# Designing a minibinder for a putative acetyltransferase from Gallaecimonas pentaromativorans

Target sequence: MIRQLKSQADRQMVSDIWLASAPKALAYLPRHQWQQELCWLNEQLLAQSEAWLYDDGRVRGFVLLSRDGLNHLCVDPDAERRGIGRALLSFAQSRRHPLRLSAPCQHKDAIAFFRHQGFKPVSEQLDGRTGQWQLLMIHSTSQGYFQR

Starting binder: SNMTKEEREAKVKELEAQLMAKVEAKKGKGLTKTELFAEAFFEVLDDLEGDPDEPVDPEVLAELVKTFLKNN

Structure prediction before any mutation:
């Protein structure tokens, strides 16, 4: 079941999932920057009006949405390859038209995953927070208009 | 990584012991459980940055976090 994040306990579970994923997901960053990324997540959770959890008796993953963007998509490493990431992404796509995201250019598997879900690359941008290049990608239902 | 399964498991146990010690040292400071873990974890990471010739395998760190959260 996908449900909205509402409680302090929910935020704690999100932070725990994020921390379990961080060693692999943030390997492209210097380790001293990982704490800054957790602080950034927590700030977004407190300010963010729309966070959603995949909960099948235990929270297995989350997605964090703002305005027209996907800020975070994270699955507990113990629950990978069960279609949870696709379910959370499909849910996010149903809530936003268009939906934008930025992925580190080093994350080739993540970029391929987003392309398989219909996202198209738009531009590369230098992220001033991390000093790393990111690929901006967009999913839009109006893309079929140009393929006629 | 060059590590065998046994070497990886031993490294995880070593780091888990360090992590538990740092968590205990931070108890009673008004931190949430997640804050205690995160601060202790980042201190362990800081201690590990001293060996550029043998960086800790991300798989070891992932297993450390998984084991610690499961047991605590």
């Amino acid at each position: 079941m996908i449900r909205q994040l509402k409680s302090q306990a929910d935020r704690q579970m999100v932070s725990d999932i994020w921390l379990a994923s961080a060693p692999k997901a943030l390997a492209y960053l210097p380790r001293h920057q990982w704490q800054q990324e957790l602080c950034w997540l927590n700030e977004q959770l407190l300010a963010q009006s729309e966070a959603w959890l995949y909960d099948d008796g235990r929270v297995r993953g989350f997605v964090l949405l703002s305005r027209d963007g996907l800020n975070h998509l994270c699955v507990d490493p113990d629950a990978e390859r069960r279609g949870i990431g696709r379910a959370l992404l499909s849910f996010a796509q149903s809530r936003r038209h268009p939906l934008r995201l930025s992925a580190p250019c080093q994350h080739k598997d993540a970029i391929a995953f987003f392309r398989h879900q219909g996202f198209k690359p738009v531009s590369e941008q230098l992220d001033g927070r991390t000093g790393q290049w990111q690929l901006l990608m967009i999913h839009s239902t109006s893309q079929g208009y140009f393929q006629r | 990584s060059n590590m065998t399964k046994e070497e990886r498991e031993a490294k995880v146990k070593e780091l888990e012991a360090q992590l538990m010690a740092k968590v205990e040292a931070k108890k009673g400071k008004g931190l949430t459980k997640t804050e205690l873990f995160a601060e202790a974890f980042f201190e362990v990471l800081d201690d590990l940055e001293g060996d550029p010739d043998e960086p800790v395998d991300p798989e070891v760190l992932a297993e450390l976090v998984k084991t610690f959260l499961k047991n605590n």

All structures and outcomes here are a model's predictions, plausible but never measured.

## Candidate 1

Q: In the binder's second helix, Phe42 packs against target Trp34, Gln35 and Leu38, and Leu45 against Trp34. Glu59, in the third, forms a salt bridge with target Lys24. What follows from leucine in place of Phe42, histidine in place of Leu45 and arginine in place of Glu59?

A: By the model, binding becomes far less likely, and the starting design remains the incumbent. No reliable pose emerges. Histidine may weaken a nonpolar contact and arginine may repel Lys24, but the effects cannot be separated.

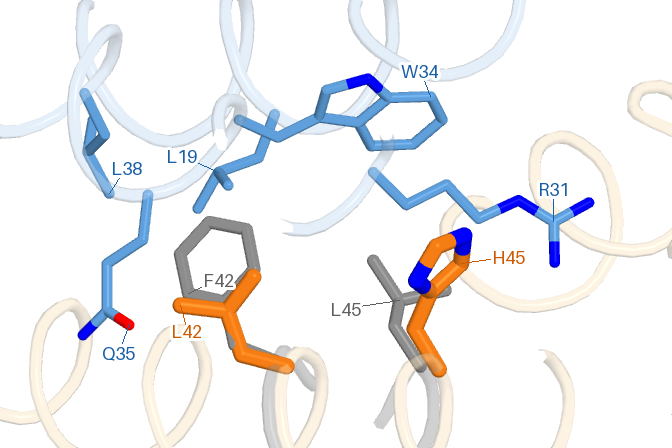
Leu42 and His45 overlaid on the earlier pose near target Trp34, Gln35 and Leu38, with old side chains gray, new ones orange and target residues blue. Throughout, dashed lines are the polar contacts of just the one model drawn; the text counts only contacts that most of the models share.

## Candidate 2

Q: Loop residue Pro55 grazes target Arg31, and Ala62, in the third helix, rests on target Pro23. How do tryptophan in place of Pro55 and phenylalanine in place of Ala62 fare?

A: This candidate is less likely to bind and is dropped. Its placement is uncertain; perhaps position 62 lacks room for a ring.

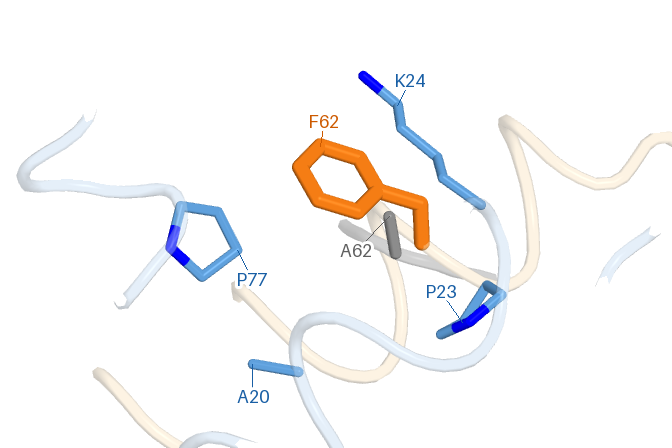
Phenylalanine in place of Ala62, near target Ala20, Pro23 and Lys24.

## Candidate 3

Q: Asp46, in the second helix, has no lasting target contact, and Pro58, in the third, brushes target Pro23. What about methionine in place of Asp46 and tryptophan in place of Pro58?

A: The model finds binding more likely, making this the incumbent. Met46 packs against target Arg31 and His32, and Trp58 covers Pro23, Lys24 and Ala27. The binder shifts: its Phe41 reaches target Trp34 and its Leu45 backbone bonds to Arg31, while Glu59 loses its salt bridge. The added nonpolar packing probably outweighs the losses.

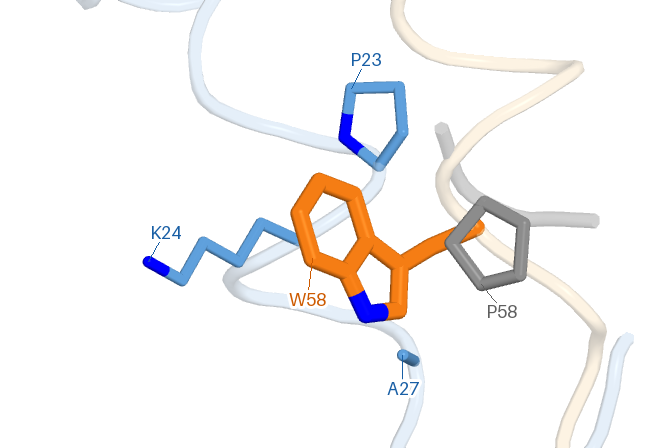
Tryptophan in place of Pro58, beside target Pro23, Lys24 and Ala27.

## Candidate 4

Q: Met46 lies against target Arg31 and His32, loop residue Glu49 bonds to Arg31 through its backbone, and third-helix Lys66 pairs with target Asp78. What comes of tyrosine in place of Met46, threonine in place of Glu49 and aspartate in place of Lys66?

A: Predicted binding is far less likely, so the incumbent stays. Thr49 packs against Arg31, but Tyr46 and Asp66 find no stable partner. The lost packing and salt bridge may both matter.

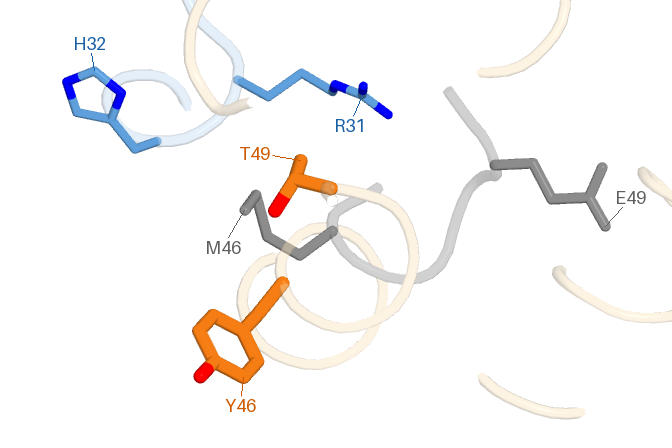
Tyr46 and Thr49 with target Arg31 and His32.

## Candidate 5

Q: Loop residue Asp53 hydrogen-bonds to target His32, and Trp58 covers target Pro23, Lys24 and Ala27. What happens with methionine in place of Asp53 and aspartate in place of Trp58?

A: The model rates this less likely to bind, and it is set aside. Met53 loses contact, while Asp58 forms a salt bridge with target Arg31 in a shifted pose. That pairing apparently cannot repay the lost packing and hydrogen bonding.

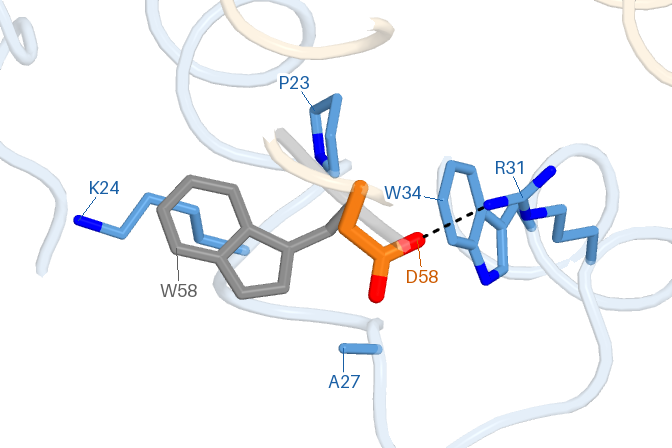
Aspartate in place of Trp58, with target Pro23, Lys24, Ala27 and Arg31.

## Candidate 6

Q: Phe42 now touches target His32 and Gln35, and Glu49's backbone bonds to target Arg31. How do asparagine in place of Phe42 and tryptophan in place of Glu49 compare?

A: They leave the design far less likely to bind, by the model, and are discarded. No dependable pose forms, possibly because small, polar asparagine cannot supply the packing at 42.

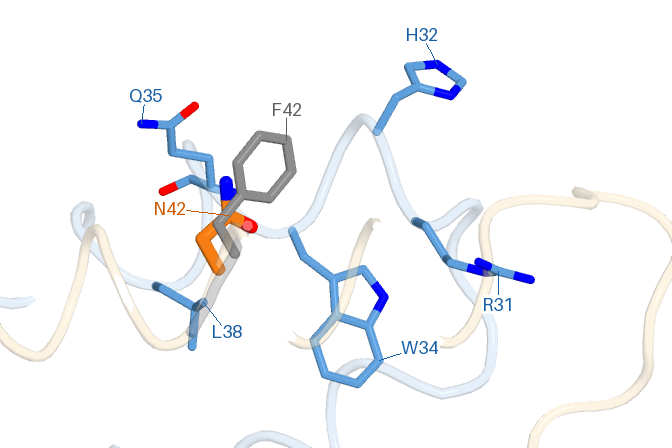
Asn42 overlaid on the earlier pose, near target His32, Trp34 and Gln35.

## Candidate 7

Q: Glu35, in the second helix, skims target Asn42, and Lys66 pairs with target Asp78. What results from aspartate in place of each?

A: The incumbent holds, with this candidate far less likely to bind in the model. Asp35 makes no lasting contact, and the shifted binder loses Met46's packing on target Arg31. Asp66 sits near Asp78, probably turning attraction into repulsion.

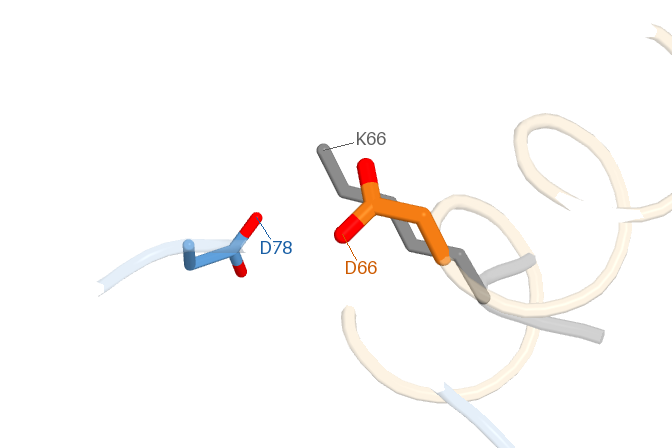
Aspartate in place of Lys66, with target Asp78.

## Candidate 8

Q: Met46 contacts target Arg31 and His32, while Trp58 contacts Pro23, Lys24 and Ala27. What of aspartate in place of Met46 and leucine in place of Trp58?

A: Binding is computed to be far less likely, and neither is kept. Asp46 loses contact, Leu58 reaches only Ala27, and binder Leu45 and Leu48 lose their backbone bonds to Arg31 as the pose moves. Leucine seems too small to replace the broad ring.

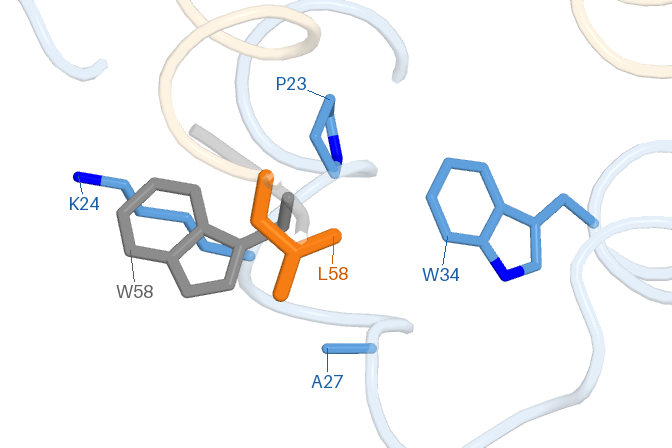
Leucine in place of Trp58, beside target Pro23, Lys24 and Ala27.

## Candidate 9

Q: Loop residues Leu48 and Pro52 make backbone bonds to target Arg31, and Trp58 covers the target's Pro23 patch. What follows from isoleucine in place of Leu48, glutamate in place of Pro52 and glutamine in place of Trp58?

A: This candidate is far less likely to bind, by the model, and is dropped. Ile48 and Glu52 disengage, Gln58 only grazes the target, and the pose shifts. The loop's hold on Arg31 probably depends on its shape.

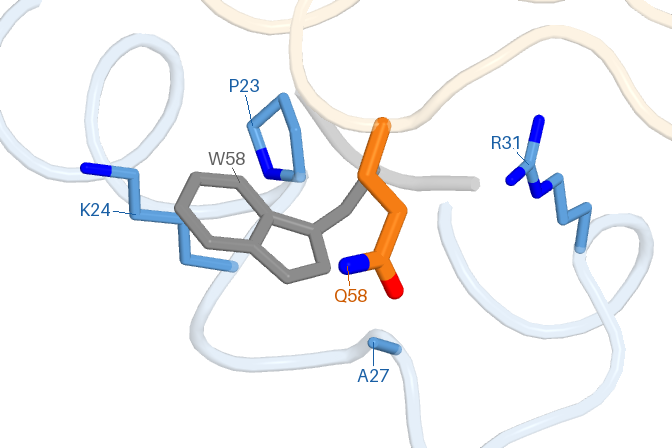
Glutamine in place of Trp58, with target Pro23, Ala27 and Arg31.

## Candidate 10

Q: In the second helix, Lys33 brushes target Gln12 and Glu39 brushes target Gln35; Leu48's backbone bonds to target Arg31. How do serine in place of Lys33, aspartate in place of Glu39 and phenylalanine in place of Leu48 fare?

A: The model makes binding far less likely, so the incumbent stands. Asp39 hydrogen-bonds to Gln35, but Ser33 and Phe48 lose touch, and binder Glu35 approaches target Glu43. A disturbed loop and charge repulsion could both contribute.

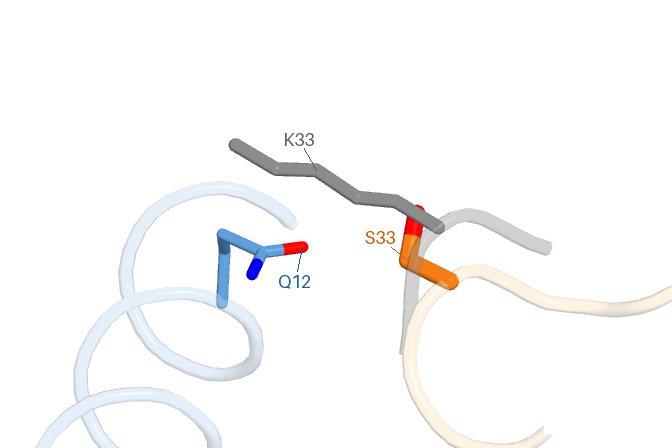
Serine in place of Lys33, with target Gln12.

## Candidate 11

Q: With Leu48 bonded to target Arg31 and Ala62 against target Pro23, what do valine in place of Leu48 and glycine in place of Ala62 do?

A: Far less likely to bind in the model, this candidate is discarded. Its pose is unresolved. Valine may distort the loop, and glycine may loosen the helix.

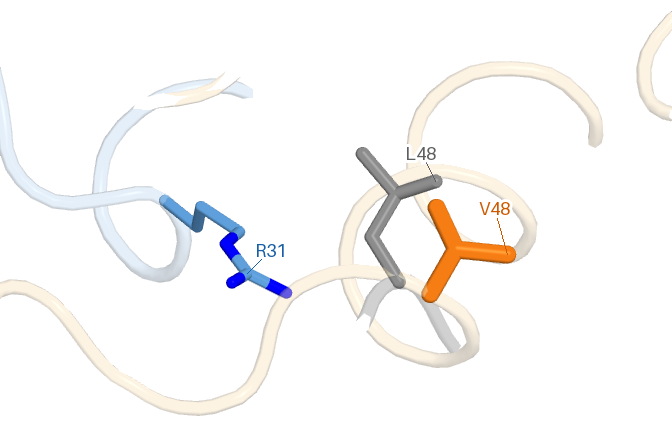
Val48 overlaid on the earlier pose, near target Arg31.

## Candidate 12

Q: Loop residue Asp51 grazes target Arg31, and third-helix Val65 packs against target Leu19. What about tyrosine in place of Asp51 and glutamate in place of Val65?

A: The predicted chance of binding falls steeply, and the incumbent remains. No trustworthy pose appears; pressing a charge against nonpolar Leu19 is a plausible cost.

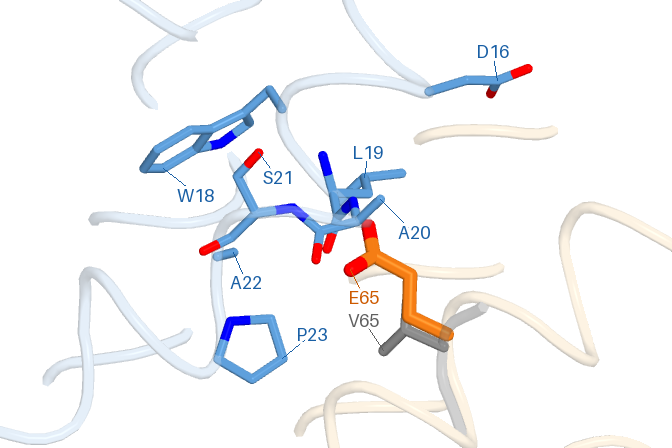
Glu65 overlaid on the earlier pose, near target Leu19 and Ala20.

## Candidate 13

Q: Second-helix Thr34 touches target Ser15, Asp51 skims target Arg31, and third-helix Leu61 packs against target Pro23 and Trp34. What comes of histidine in place of Thr34, glutamate in place of Asp51 and lysine in place of Leu61?

A: By the model, binding is far less likely, and none is kept. The binder has no settled placement, perhaps because lysine puts a charge between nonpolar rings.

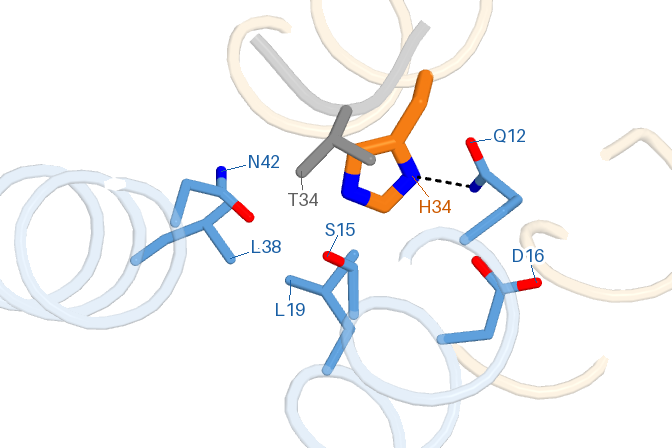
Histidine in place of Thr34, near target Gln12, Ser15 and Asp16.

## Candidate 14

Q: Second-helix Phe41 packs against target Trp34 and Leu38, Ala62 against Pro23, and Lys66 pairs with Asp78. How do isoleucine in place of Phe41, valine in place of Ala62 and arginine in place of Lys66 compare?

A: The incumbent stays, since the model finds these far less likely to bind. No clear pose results. Arginine keeps the charge, so altered packing at 41 or 62 seems the likelier cause.

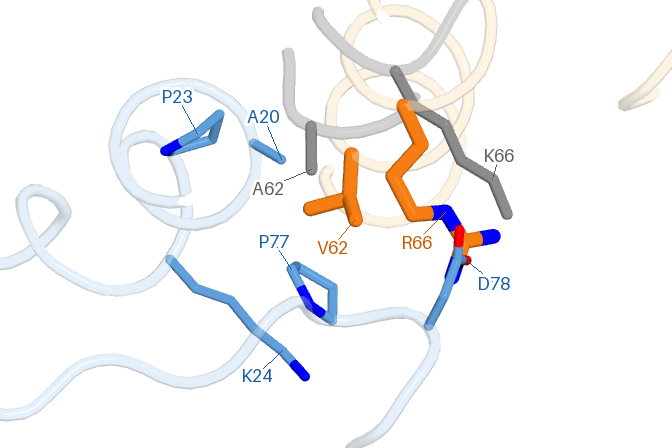
Arg66 and Val62, with target Pro23 and Asp78.

## Candidate 15

Q: Second-helix Ala38 lightly touches target Leu38, and Phe42 lies against target His32 and Gln35. What happens with glutamine in place of Ala38 and leucine in place of Phe42?

A: This candidate is more likely to bind, by the model, and becomes the incumbent. Gln38 hydrogen-bonds to target Ser15 and Asn42 and packs against Leu38, while Leu42 meets Trp34, Gln35 and Leu38. Glutamine's reach plausibly helps, though either substitution could be responsible. Leucine at 42, also present in Candidate 1, is evidently tolerated here.

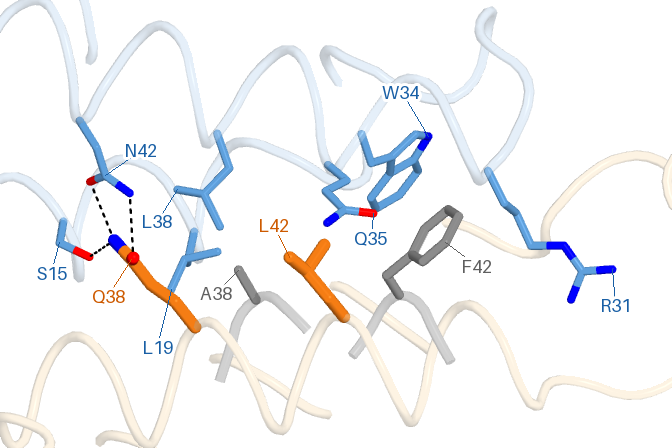
Gln38 and Leu42, with target Ser15, Trp34, Leu38 and Asn42.

## Candidate 16

Q: Second-helix Phe37 packs against target Leu19, Asp47 has no lasting contact, and Trp58 covers the target's Pro23 patch. What of leucine in place of Phe37, glutamate in place of Asp47 and leucine in place of Trp58?

A: Modelled binding becomes far less likely, and all are dropped. The pose is uncertain, perhaps because the leucines cover less surface than the aromatic rings.

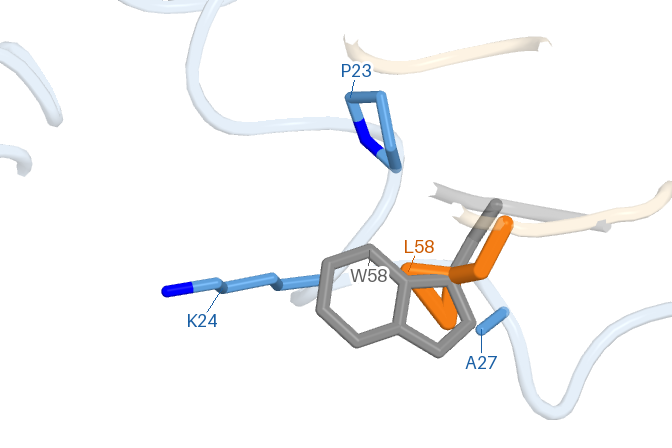
Leucine in place of Trp58, near target Pro23, Lys24 and Ala27.

## Candidate 17

Q: Leu48's backbone bonds to target Arg31, and third-helix Leu69 rests on target Asp16. What follows from methionine in place of Leu48 and lysine in place of Leu69?

A: The model judges binding far less likely, leaving the incumbent unchanged. Although lysine might complement Asp16, no reliable pose forms, so contacts cannot explain the result.

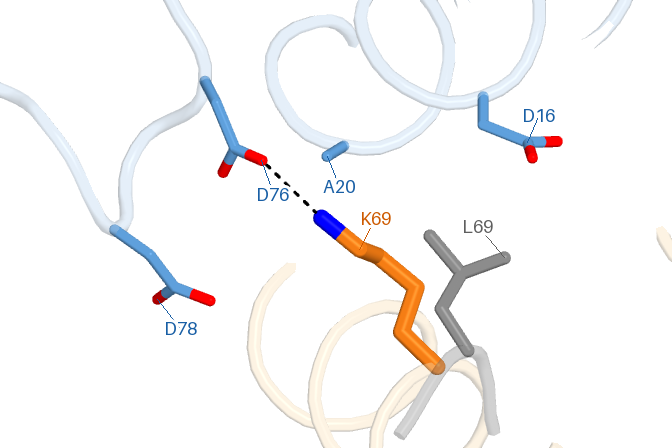
Lysine in place of Leu69, near target Asp16 and Asp78.

## Candidate 18

Q: First-helix Ala17 and loop residue Glu54 have no stable target contacts, while Leu42 meets target Trp34, Gln35 and Leu38. How do glutamate in place of Ala17, methionine in place of Leu42 and alanine in place of Glu54 fare?

A: Binding is more likely, by the model, and all are kept. Met42 has the same partners, and Glu17 and Ala54 stay clear of the target. Flexible methionine may fit better, but the contacts do not explain the gain.

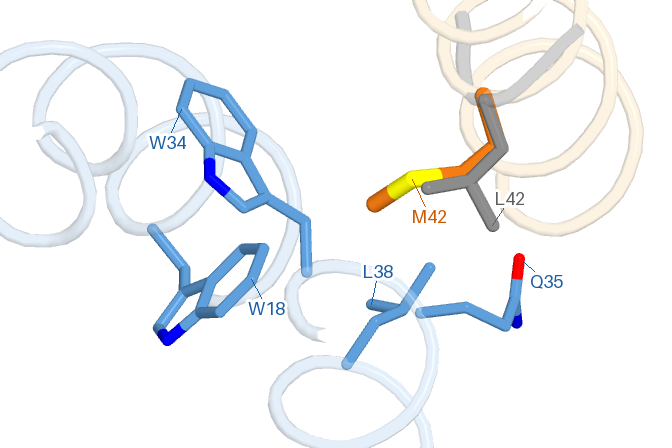
Methionine in place of Leu42, with target Trp34, Gln35 and Leu38.

## What the target wants

Candidate 18 is the best design, with a confidently predicted interface, and is far more likely to bind than the start, by the model. It carries Glu17, Gln38, Met42, Met46, Ala54 and Trp58.

Final binder: SNMTKEEREAKVKELEEQLMAKVEAKKGKGLTKTELFQEAFMEVLMDLEGDPDAPVDWEVLAELVKTFLKNN

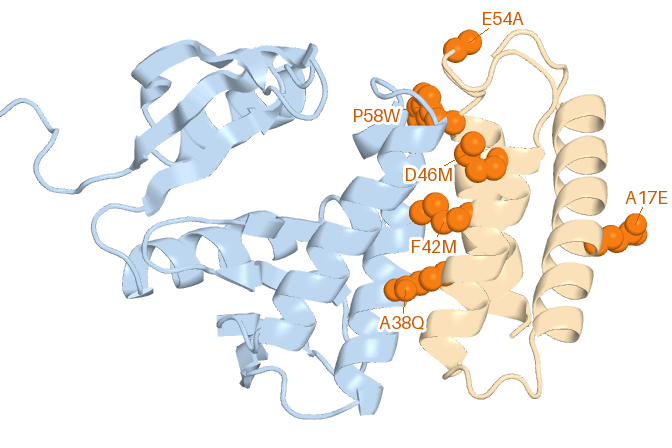
The final complex, target pale blue and binder pale orange, with side chains that differ from the start as orange spheres.

The predictions favor nonpolar packing over target Leu19, Pro23 and Trp34, supplied by binder Phe37, Phe41, Leu45, Leu61, Val65 and methionine or leucine at 42. They favor broad tryptophan at 58, small alanine at 62, and methionine at 46 against target Arg31 and His32.

The favored polar contacts join binder Gln38 to target Ser15 and Asn42, Asp53 to His32, Lys66 to Asp78, and the loop backbone from Leu48 to Pro52 to Arg31.

Substitutions always came in groups, so individual roles remain inferences. Still, the predictions argue against shrinking Trp58, replacing Leu48, putting charges at 61 or 65, and facing target Asp78 with an acid.